# Substitutions in a minibinder designed against gluconokinase

The target was gluconokinase from Acetobacteraceae.

Target sequence: MSDTFEPLKPRLLVVMGVSGSGKTTIAQALCQRYGWPFQEGDELHPAANVEKMRSGIPLTDEDRAPWLLKCHDWLESHIDTGGVLTCSALKRSYRDLLRKGLNVTFVYLHAPEKLISDRMAHRVGHYMPPSLLPSQIATLEIPGPDEPVIRVDSEDAPDVMLAHIIQALHAEEK

Starting sequence of the 67-residue minibinder: MSEEELERLTKELFEFSAERLEALGGRSSYEKSLIARRRIARRKAEKYGVDEEYVMEIIEGIREVFQ

Predicted structure:
């Protein structure tokens, strides 16, 4: 049966959620469907942050600001083509930086609070040296109703998540 | 896998992650980056006797710490 691929105007999307929630899979599927460029956000870290990573030193919000600005600049440079960026974007302040002056929609791959807590504790407590356990281990700040967010359940199959995202994007364009 | 082996594996993966970003200047093809991550995960999984997906989870955990 024919796919009803109704085209959309170029969109700027940030696919967000905890690591392992399917961000890359969903972002790639959206890019493949609409022909929008794709960017992994963590590949935009400036050299200073990469050196902290090599040394096992956690980043502060001050360290993240220039990285988030590079992510923002990538989005801004793709207004005419559309673009899909992956970024955990766990704090509202990060999301505000990413969308400043832009029409960005966040695609939030929602995971139950217990799953998030288990993943964070597992990775930080079992895989990482203690020097990487900052006093402010990143805590997901659930997107508020005033944020431009499409929320889907990361426990659903990727096809189900994608169908919900597509439906929401088209509803917004009405 | 012993605690010492896990610590060693993790340090190797921090170094790999940093080297990838340095070599590409923060700009890389997604497919090349995924291929590189899968290859290192397979090599480390064989070296340390663990599942490839377990190593991929550590690599993703490193990324989470720095996001």
């Amino acid at each position: 049966m024919s796919d009803t691929f109704e085209p959309l105007k170029p969109r700027l999307l940030v696919v967000m959620g905890v690591s392992g929630s399917g961000k890359t899979t969903i972002a790639q599927a959206l890019c493949q469907r609409y022909g929008w460029p794709f960017q992994e956000g963590d590949e935009l870290h400036p050299a200073a942050n990469v050196e902290k990573m090599r040394s096992g030193i956690p980043l502060t919000d001050e360290d993240r600001a220039p990285w988030l600005l590079k992510c923002h600049d990538w989005l801004e440079s793709h207004i005419d083509t559309g673009g899909v960026l992956t970024c955990s974007a766990l704090k509202r302040s990060y999301r505000d930086l990413l969308r400043k002056g832009l029409n960005v929609t966040f695609v939030y791959l929602h995971a139950p609070e217990k799953l998030i807590s288990d993943r964070m504790a597992h990775r930080v407590g079992h895989y990482m040296p203690p020097s990487l356990l900052p006093s402010q281990i990143a805590t997901l700040e659930i997107p508020g109703p005033d944020e431009p967010v499409i929320r889907v359940d990361s426990e659903d199959a990727p096809d189900v998540m994608l169908a919900h995202i597509i439906q929401a994007l088209h509803a917004e364009e009405k | 896998m012993s605690e010492e082996e896990l610590e060693r594996l993790t340090k190797e993966l921090f170094e790999f992650s940093a080297e990838r970003l340095e070599a590409l200047g923060g700009r890389s093809s997604y497919e090349k980056s995924l291929i590189a991550r899968r290859r290192i995960a397979r090599r480390k999984a064989e070296k340390y006797g663990v599942d490839e997906e377990y190593v991929m989870e550590i690599i993703e955990g490193i990324r989470e710490v720095f996001q």

All structures and effects on binding were computed rather than measured, and are best read as plausible estimates.

(1) The substitutions E22I/Y30H strengthened the modelled interaction, and this variant became the current lead. The starting binder could not be placed reliably on the target, but now Ile22 in helix 1 rested against target Ala47 and Val50, and His30 in helix 2 against target Phe38 and Glu40. Isoleucine plausibly suited its nonpolar patch better than glutamate, although this variant did not separate the two changes.

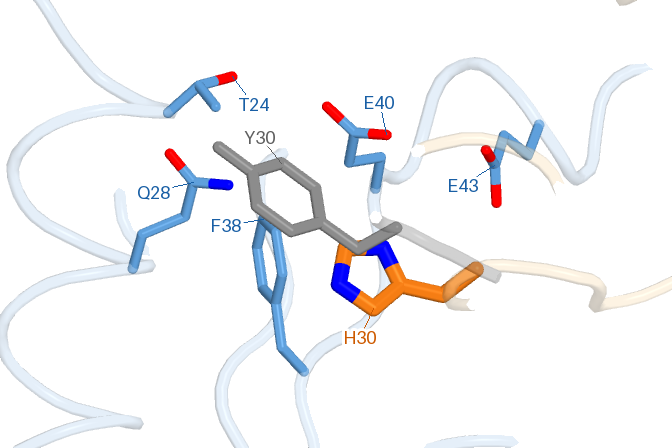
Y30H near target Phe38 and Glu40, with the old side chain in gray, the new one in orange and target residues in blue. Throughout, dashed lines are the polar contacts of just the one model drawn; the text goes by what most predictions agree on, which may be fewer bonds.

(2) With T10Y/G26M, the design was far less likely to bind, by the model, and had no dependable placement. Thr10 in helix 1 had touched target Val124 and Tyr127 and hydrogen-bonded to the Val124 backbone, while the backbone of loop residue Gly26 had bonded to target His45 and Lys70. Either close approach may have left too little room for a bulky replacement.

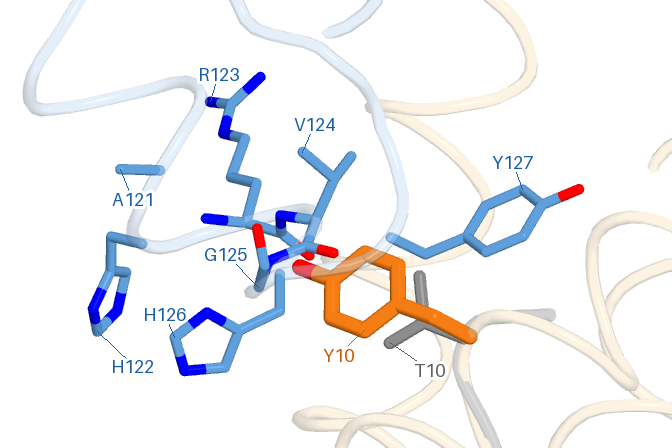
T10Y superimposed on the current lead's pose, near target Val124 and Tyr127.

(3) E15K/I58F was predicted to be very harmful, and no convincing complex emerged. In helix 1, Glu15 had formed a salt bridge with target Arg54, which lysine would be expected to repel. Ile58 in helix 3 had only grazed target Arg123 and Val124, but a cost from the larger phenylalanine could not be excluded.

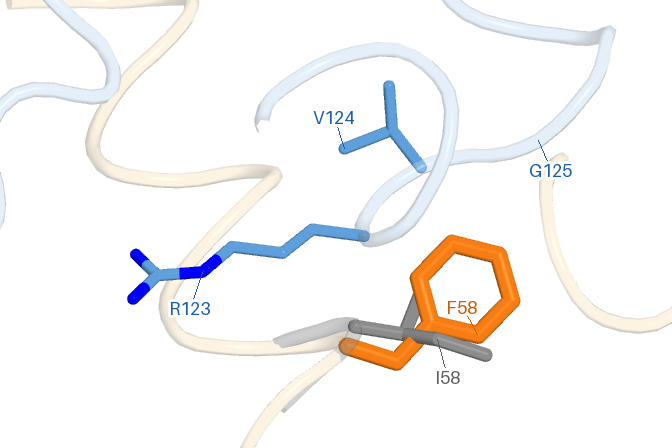
I58F overlaid on the current lead's pose, beside target Arg123 and Val124.

(4) V65L was computed to be favorable and was carried forward. Val65 in helix 3 had lain against target Met128 and Leu132; leucine kept both and also reached target Met120. Its extra carbon probably filled this hydrophobic patch more completely. Nearby, the backbone of binder Gln67 exchanged a hydrogen bond to target Gln136 for one to Ser88.

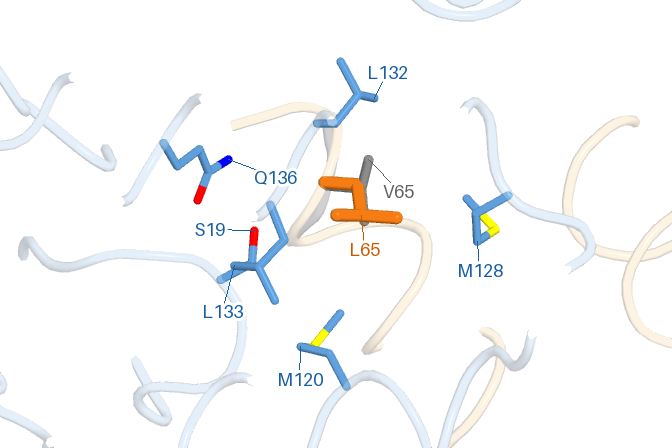
V65L among target Met120, Met128 and Leu132.

(5) The F14I/E64S variant was expected to be a much weaker binder, and its position on the target was uncertain. Phe14 in helix 1 had packed against target Arg54, Tyr127 and Pro129, and Glu64 in helix 3 had contacted target Ser19 and hydrogen-bonded to the Gly20 backbone. Isoleucine lacks the broad aromatic face, and serine the reach and charge, so either loss could have been responsible.

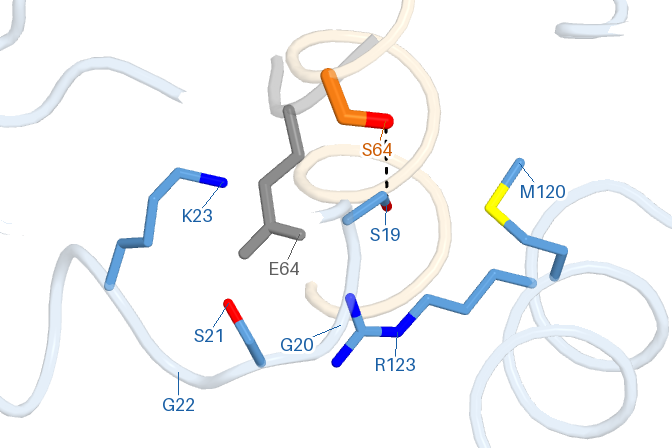
E64S beside the target segment from Ser19 to Lys23.

(6) R37H made the modelled interaction weaker. Arg37 in helix 2 had formed a salt bridge with target Glu40, whereas histidine found no lasting partner, and binder Leu65 also lost contact with target Leu132. Being shorter and mostly uncharged, histidine was presumably a poor match for the acidic side chain opposite.

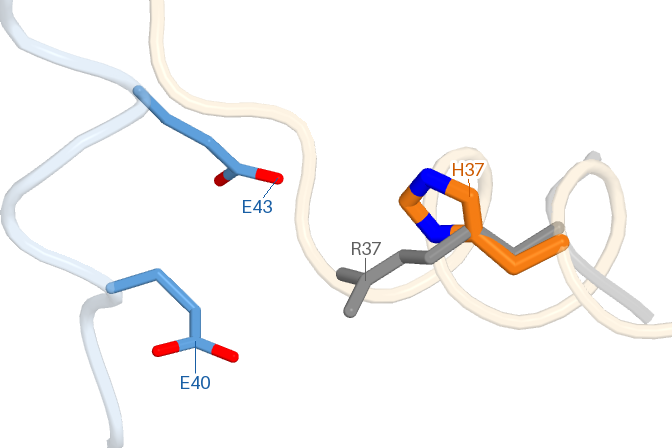
R37H with target Glu40 and Glu43.

(7) E19Y/E64T was computed to be highly unfavorable, leaving the binding mode unresolved. Tyrosine removed the charge with which Glu19 in helix 1 had paired with target Arg54. Threonine, short and branched, seemed unlikely to reach the target Gly20 backbone as Glu64 had done. The cost could not be divided between them.

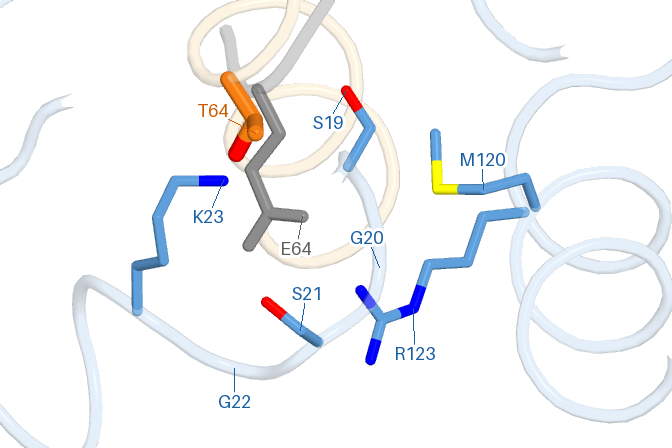
E64T placed on the current lead's pose, near target Ser19 and Gly20.

(8) S29N/G61D was predicted to be helpful, and both substitutions joined the current lead. Gly61 in helix 3 had scarcely met the target, but aspartate packed against target Met120 and Arg123 and formed a salt bridge with the latter. Loop residue 29 only brushed target Glu43, before and after. Elsewhere, binder Ser28 gained a hydrogen bond to that glutamate, and binder Glu64 a salt bridge with target Lys23. The contacts pointed toward Asp61, although neither substitution was tested alone.

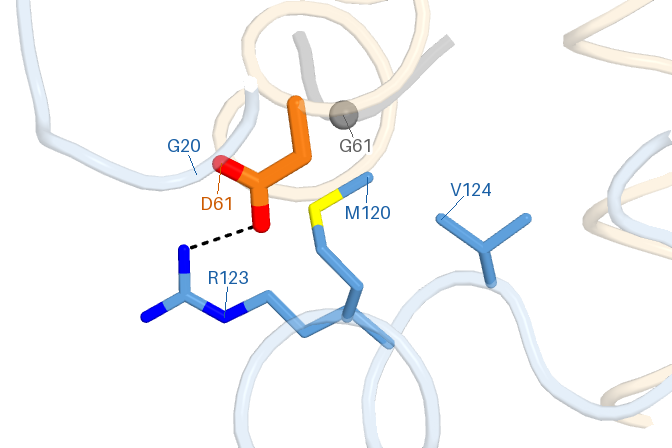
G61D next to target Met120, Arg123 and Val124.

(9) A18L/S33H left the design much less likely to bind, by the model, with no well-defined complex. Ala18 in helix 1 had sat against target Arg54, and Ser33 in helix 2 had hydrogen-bonded to target Glu43. Both replacements were larger, so crowding at one or both sites was a reasonable explanation.

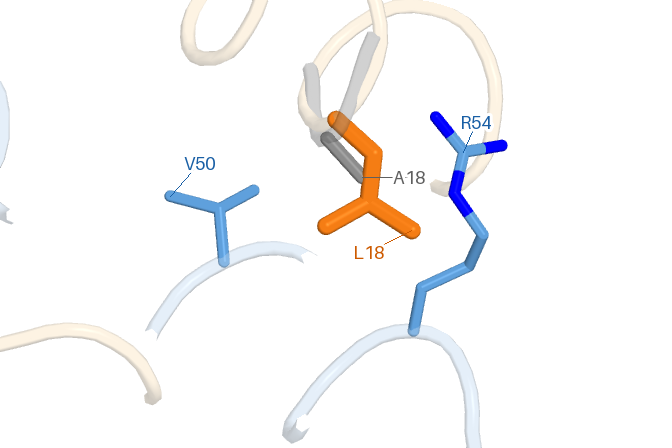
A18L with target Val50 and Arg54.

(10) The modelled interaction became far weaker with I22E/R63Y. Glu22 kept the isoleucine's contacts with target Val50 and Glu51 and gained a salt bridge to target Arg54, but brought its negative charge close to that of Glu51. Arg63 in helix 3 had formed salt bridges with target Glu40, Asp42 and Glu43, whereas tyrosine merely leaned on Asp42. Hydrogen bonds from binder Thr10 and His30 also disappeared. Poorer charge matching probably outweighed the gains.

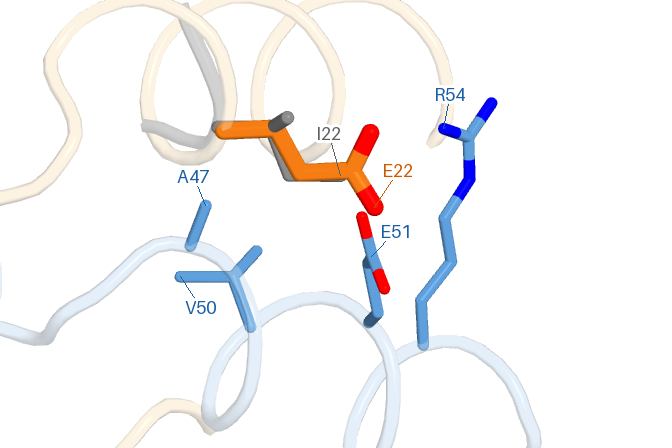
I22E among target Val50, Glu51 and Arg54.

(11) A18L/R63Y was expected to give a far weaker binder, and no trustworthy arrangement was found. It enlarged the alanine lying against target Arg54 and removed the positive charge facing target Glu40, Asp42 and Glu43. Each substitution had already appeared in a poor variant, but always with a partner, so their separate costs remained unknown.

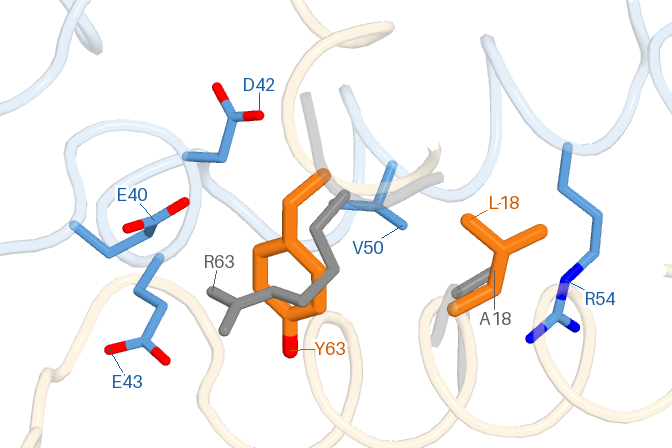
R63Y and A18L with target Glu40, Asp42, Glu43 and Arg54.

(12) For S33A/R63E, the computed effect was strongly unfavorable. Alanine could not retain the hydrogen bond from Ser33 to target Glu43, and Glu63 replaced the arginine's salt bridges with a like charge near target Glu40 and Asp42. Repulsion from this acidic cluster probably contributed, and a new salt bridge from binder Arg20 to target Glu43 did not compensate.

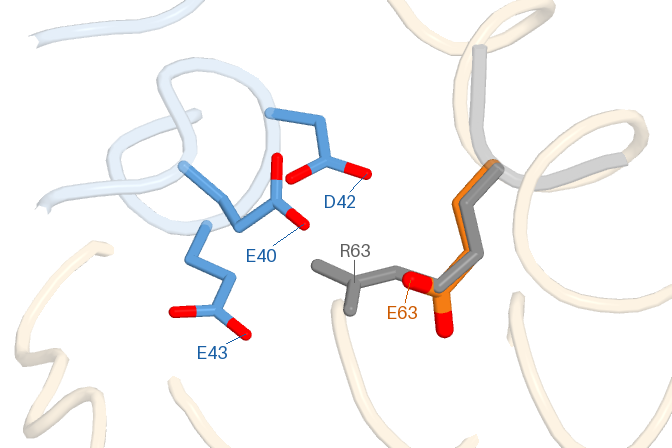
R63E facing target Glu40, Asp42 and Glu43.

(13) E19Y/E64D was predicted to be harmful. Tyr19 gave up the salt bridge to target Arg54 and made no persistent contact. Asp64 retained the salt bridge to target Lys23 and the hydrogen bond to the Gly20 backbone, but lost those to the backbones of target Lys23 and Thr24. The decline was milder than with E19Y/E64T, suggesting that an acid at position 64 preserved part of the interaction, although the current lead had changed in between.

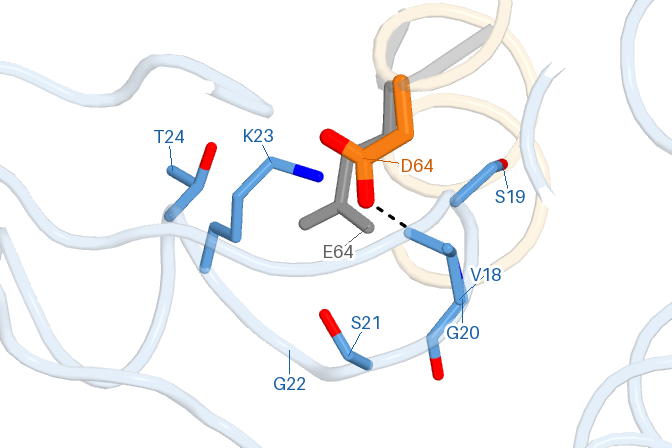
E64D alongside target Ser19, Gly20, Lys23 and Thr24.

(14) G25Y/G26A greatly weakened the modelled interaction, and the binder could no longer be positioned with confidence. In the loop after helix 1, Gly25 had lightly touched target His45 and Ala47, while Gly26 had made backbone hydrogen bonds to target His45 and Lys70. Glycine permits backbone angles that other residues resist, and this turn may have depended on them.

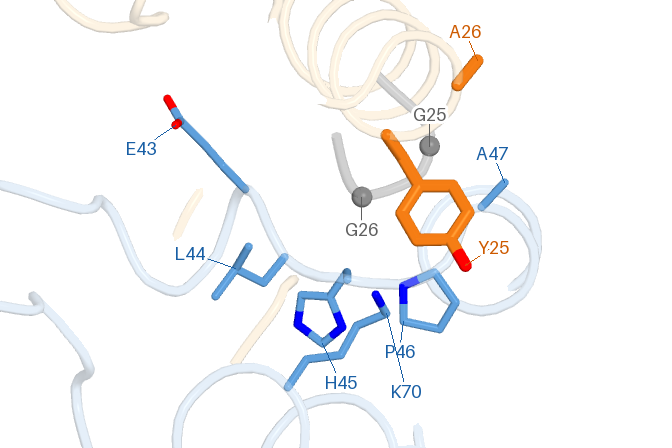
G25Y and G26A near target His45, Ala47 and Lys70.

(15) By the model, L21I/L65K was far less likely to bind. Ile21 in helix 1 kept the leucine's contacts with target Glu43 and Val50 but not Asp42. Lys65 still touched target Leu132, but lost the packing with target Met120 and a backbone hydrogen bond to Ser19. Binder Thr10, Phe14 and Gly26 also lost contacts, suggesting that a charge in the hydrophobic patch, or altered branching at position 21, had shifted the wider interface.

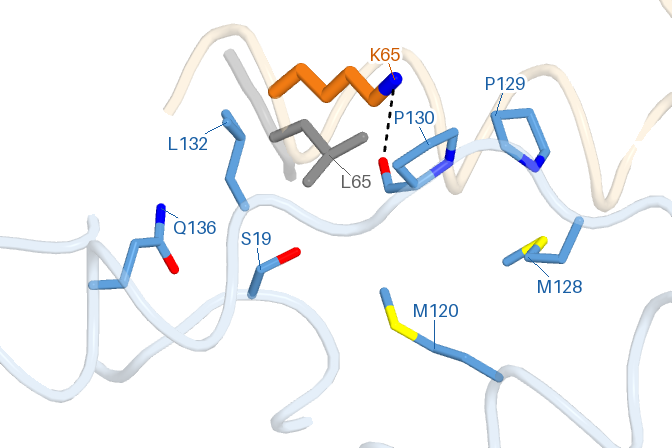
L65K among target Met120, Met128 and Leu132.

(16) L6K was predicted to be harmless but no improvement, and was not retained. Leu6 in helix 1 had made only glancing contact with target His122 and Arg123; lysine hydrogen-bonded to the backbone of the former and lay along the latter. Such contacts, apparently at the rim of the interface, may have offered little over contact with water.

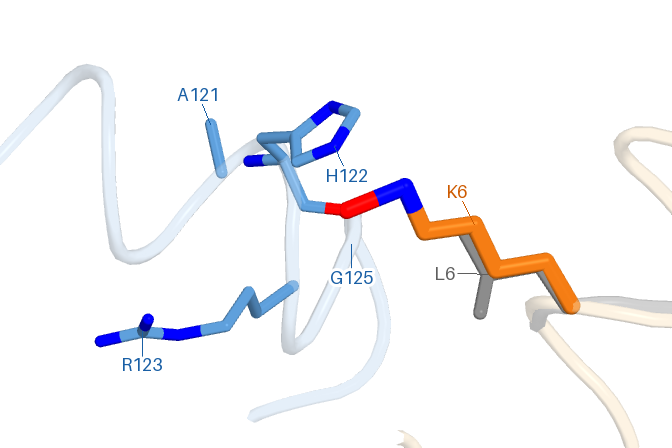
L6K beside target His122 and Arg123.

(17) E60N left the modelled interaction essentially unchanged, so the current lead stood. Asparagine in helix 3 settled against target Thr24, which glutamate had hardly reached. Binder Arg37 gained a salt bridge to target Glu43 while binder His30 lost its hydrogen bond to target Glu40, and these changes may have offset one another.

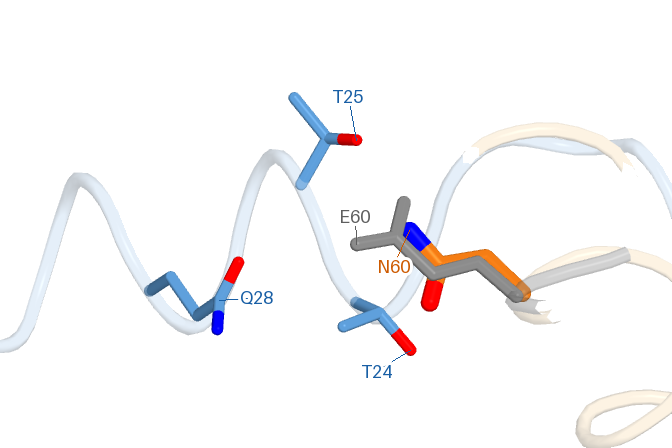
E60N with target Thr24, Thr25 and Gln28.

(18) H30Y, a return to the starting residue, was computed to be neutral and was not adopted. Both rings packed against target Phe38. Tyrosine replaced the hydrogen bond to target Glu40 with packing and bonded to target Gln28 instead. This tolerance suggested that E22I had mattered more in the first variant, though the surrounding sequence now differed.

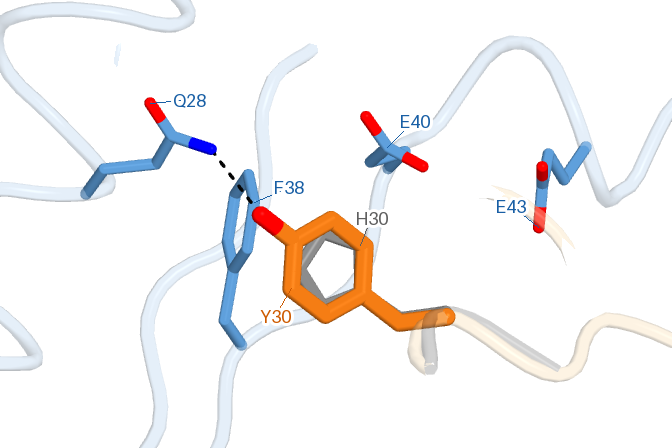
H30Y near target Gln28, Phe38 and Glu40.

The best design of the series was variant 8, which carried E22I/S29N/Y30H/G61D/V65L. It was expected to be a far stronger binder than the starting design, and its interface was predicted with confidence.

Final sequence: MSEEELERLTKELFEFSAERLIALGGRSNHEKSLIARRRIARRKAEKYGVDEEYVMEIIEDIRELFQ

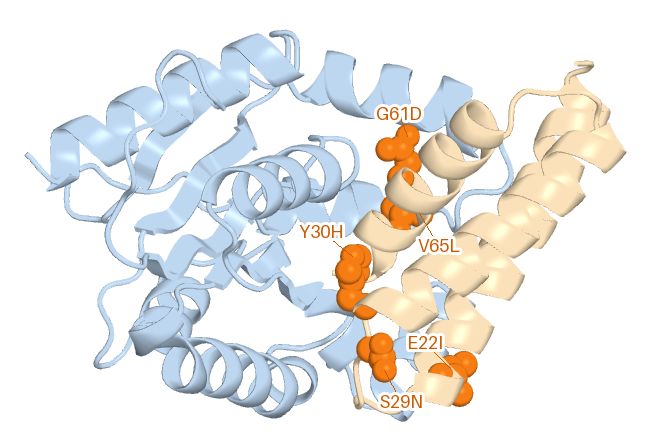
The final complex, with the target in pale blue, the binder in pale orange and the side chains that differ from the start as orange spheres.

Overall, the predictions favored a binder that matched the target's charges patch by patch. Arginines at binder positions 37 and 63 faced the acidic cluster of target Glu40, Asp42 and Glu43, supported by hydrogen bonds from binder Ser28 and Ser33. Acids suited the basic sites, with binder Glu15 and Glu19 at target Arg54, and binder Glu57 and Asp61 at target Arg123. At position 64, glutamate appeared to supply both the charge for target Lys23 and the length to reach the neighboring backbone.

Between these sites, the predictions favored nonpolar side chains of suitable size: leucine at 65 against target Met120 and Leu132, phenylalanine at 14 against target Tyr127 and Pro129, and leucine at 21 and isoleucine at 22 against target Val50. Small residues were retained at binder Thr10, Ala18, Gly25 and Gly26, whereas positions 6, 30 and 60 tolerated the alternatives tried.

The changes to avoid, by the model, were removing or reversing paired charges, shortening Glu64, enlarging the small residues and placing a charge in a hydrophobic patch. Most of these preferences were inferred from paired substitutions; only those for Leu65 over valine and Arg37 over histidine rested on single changes.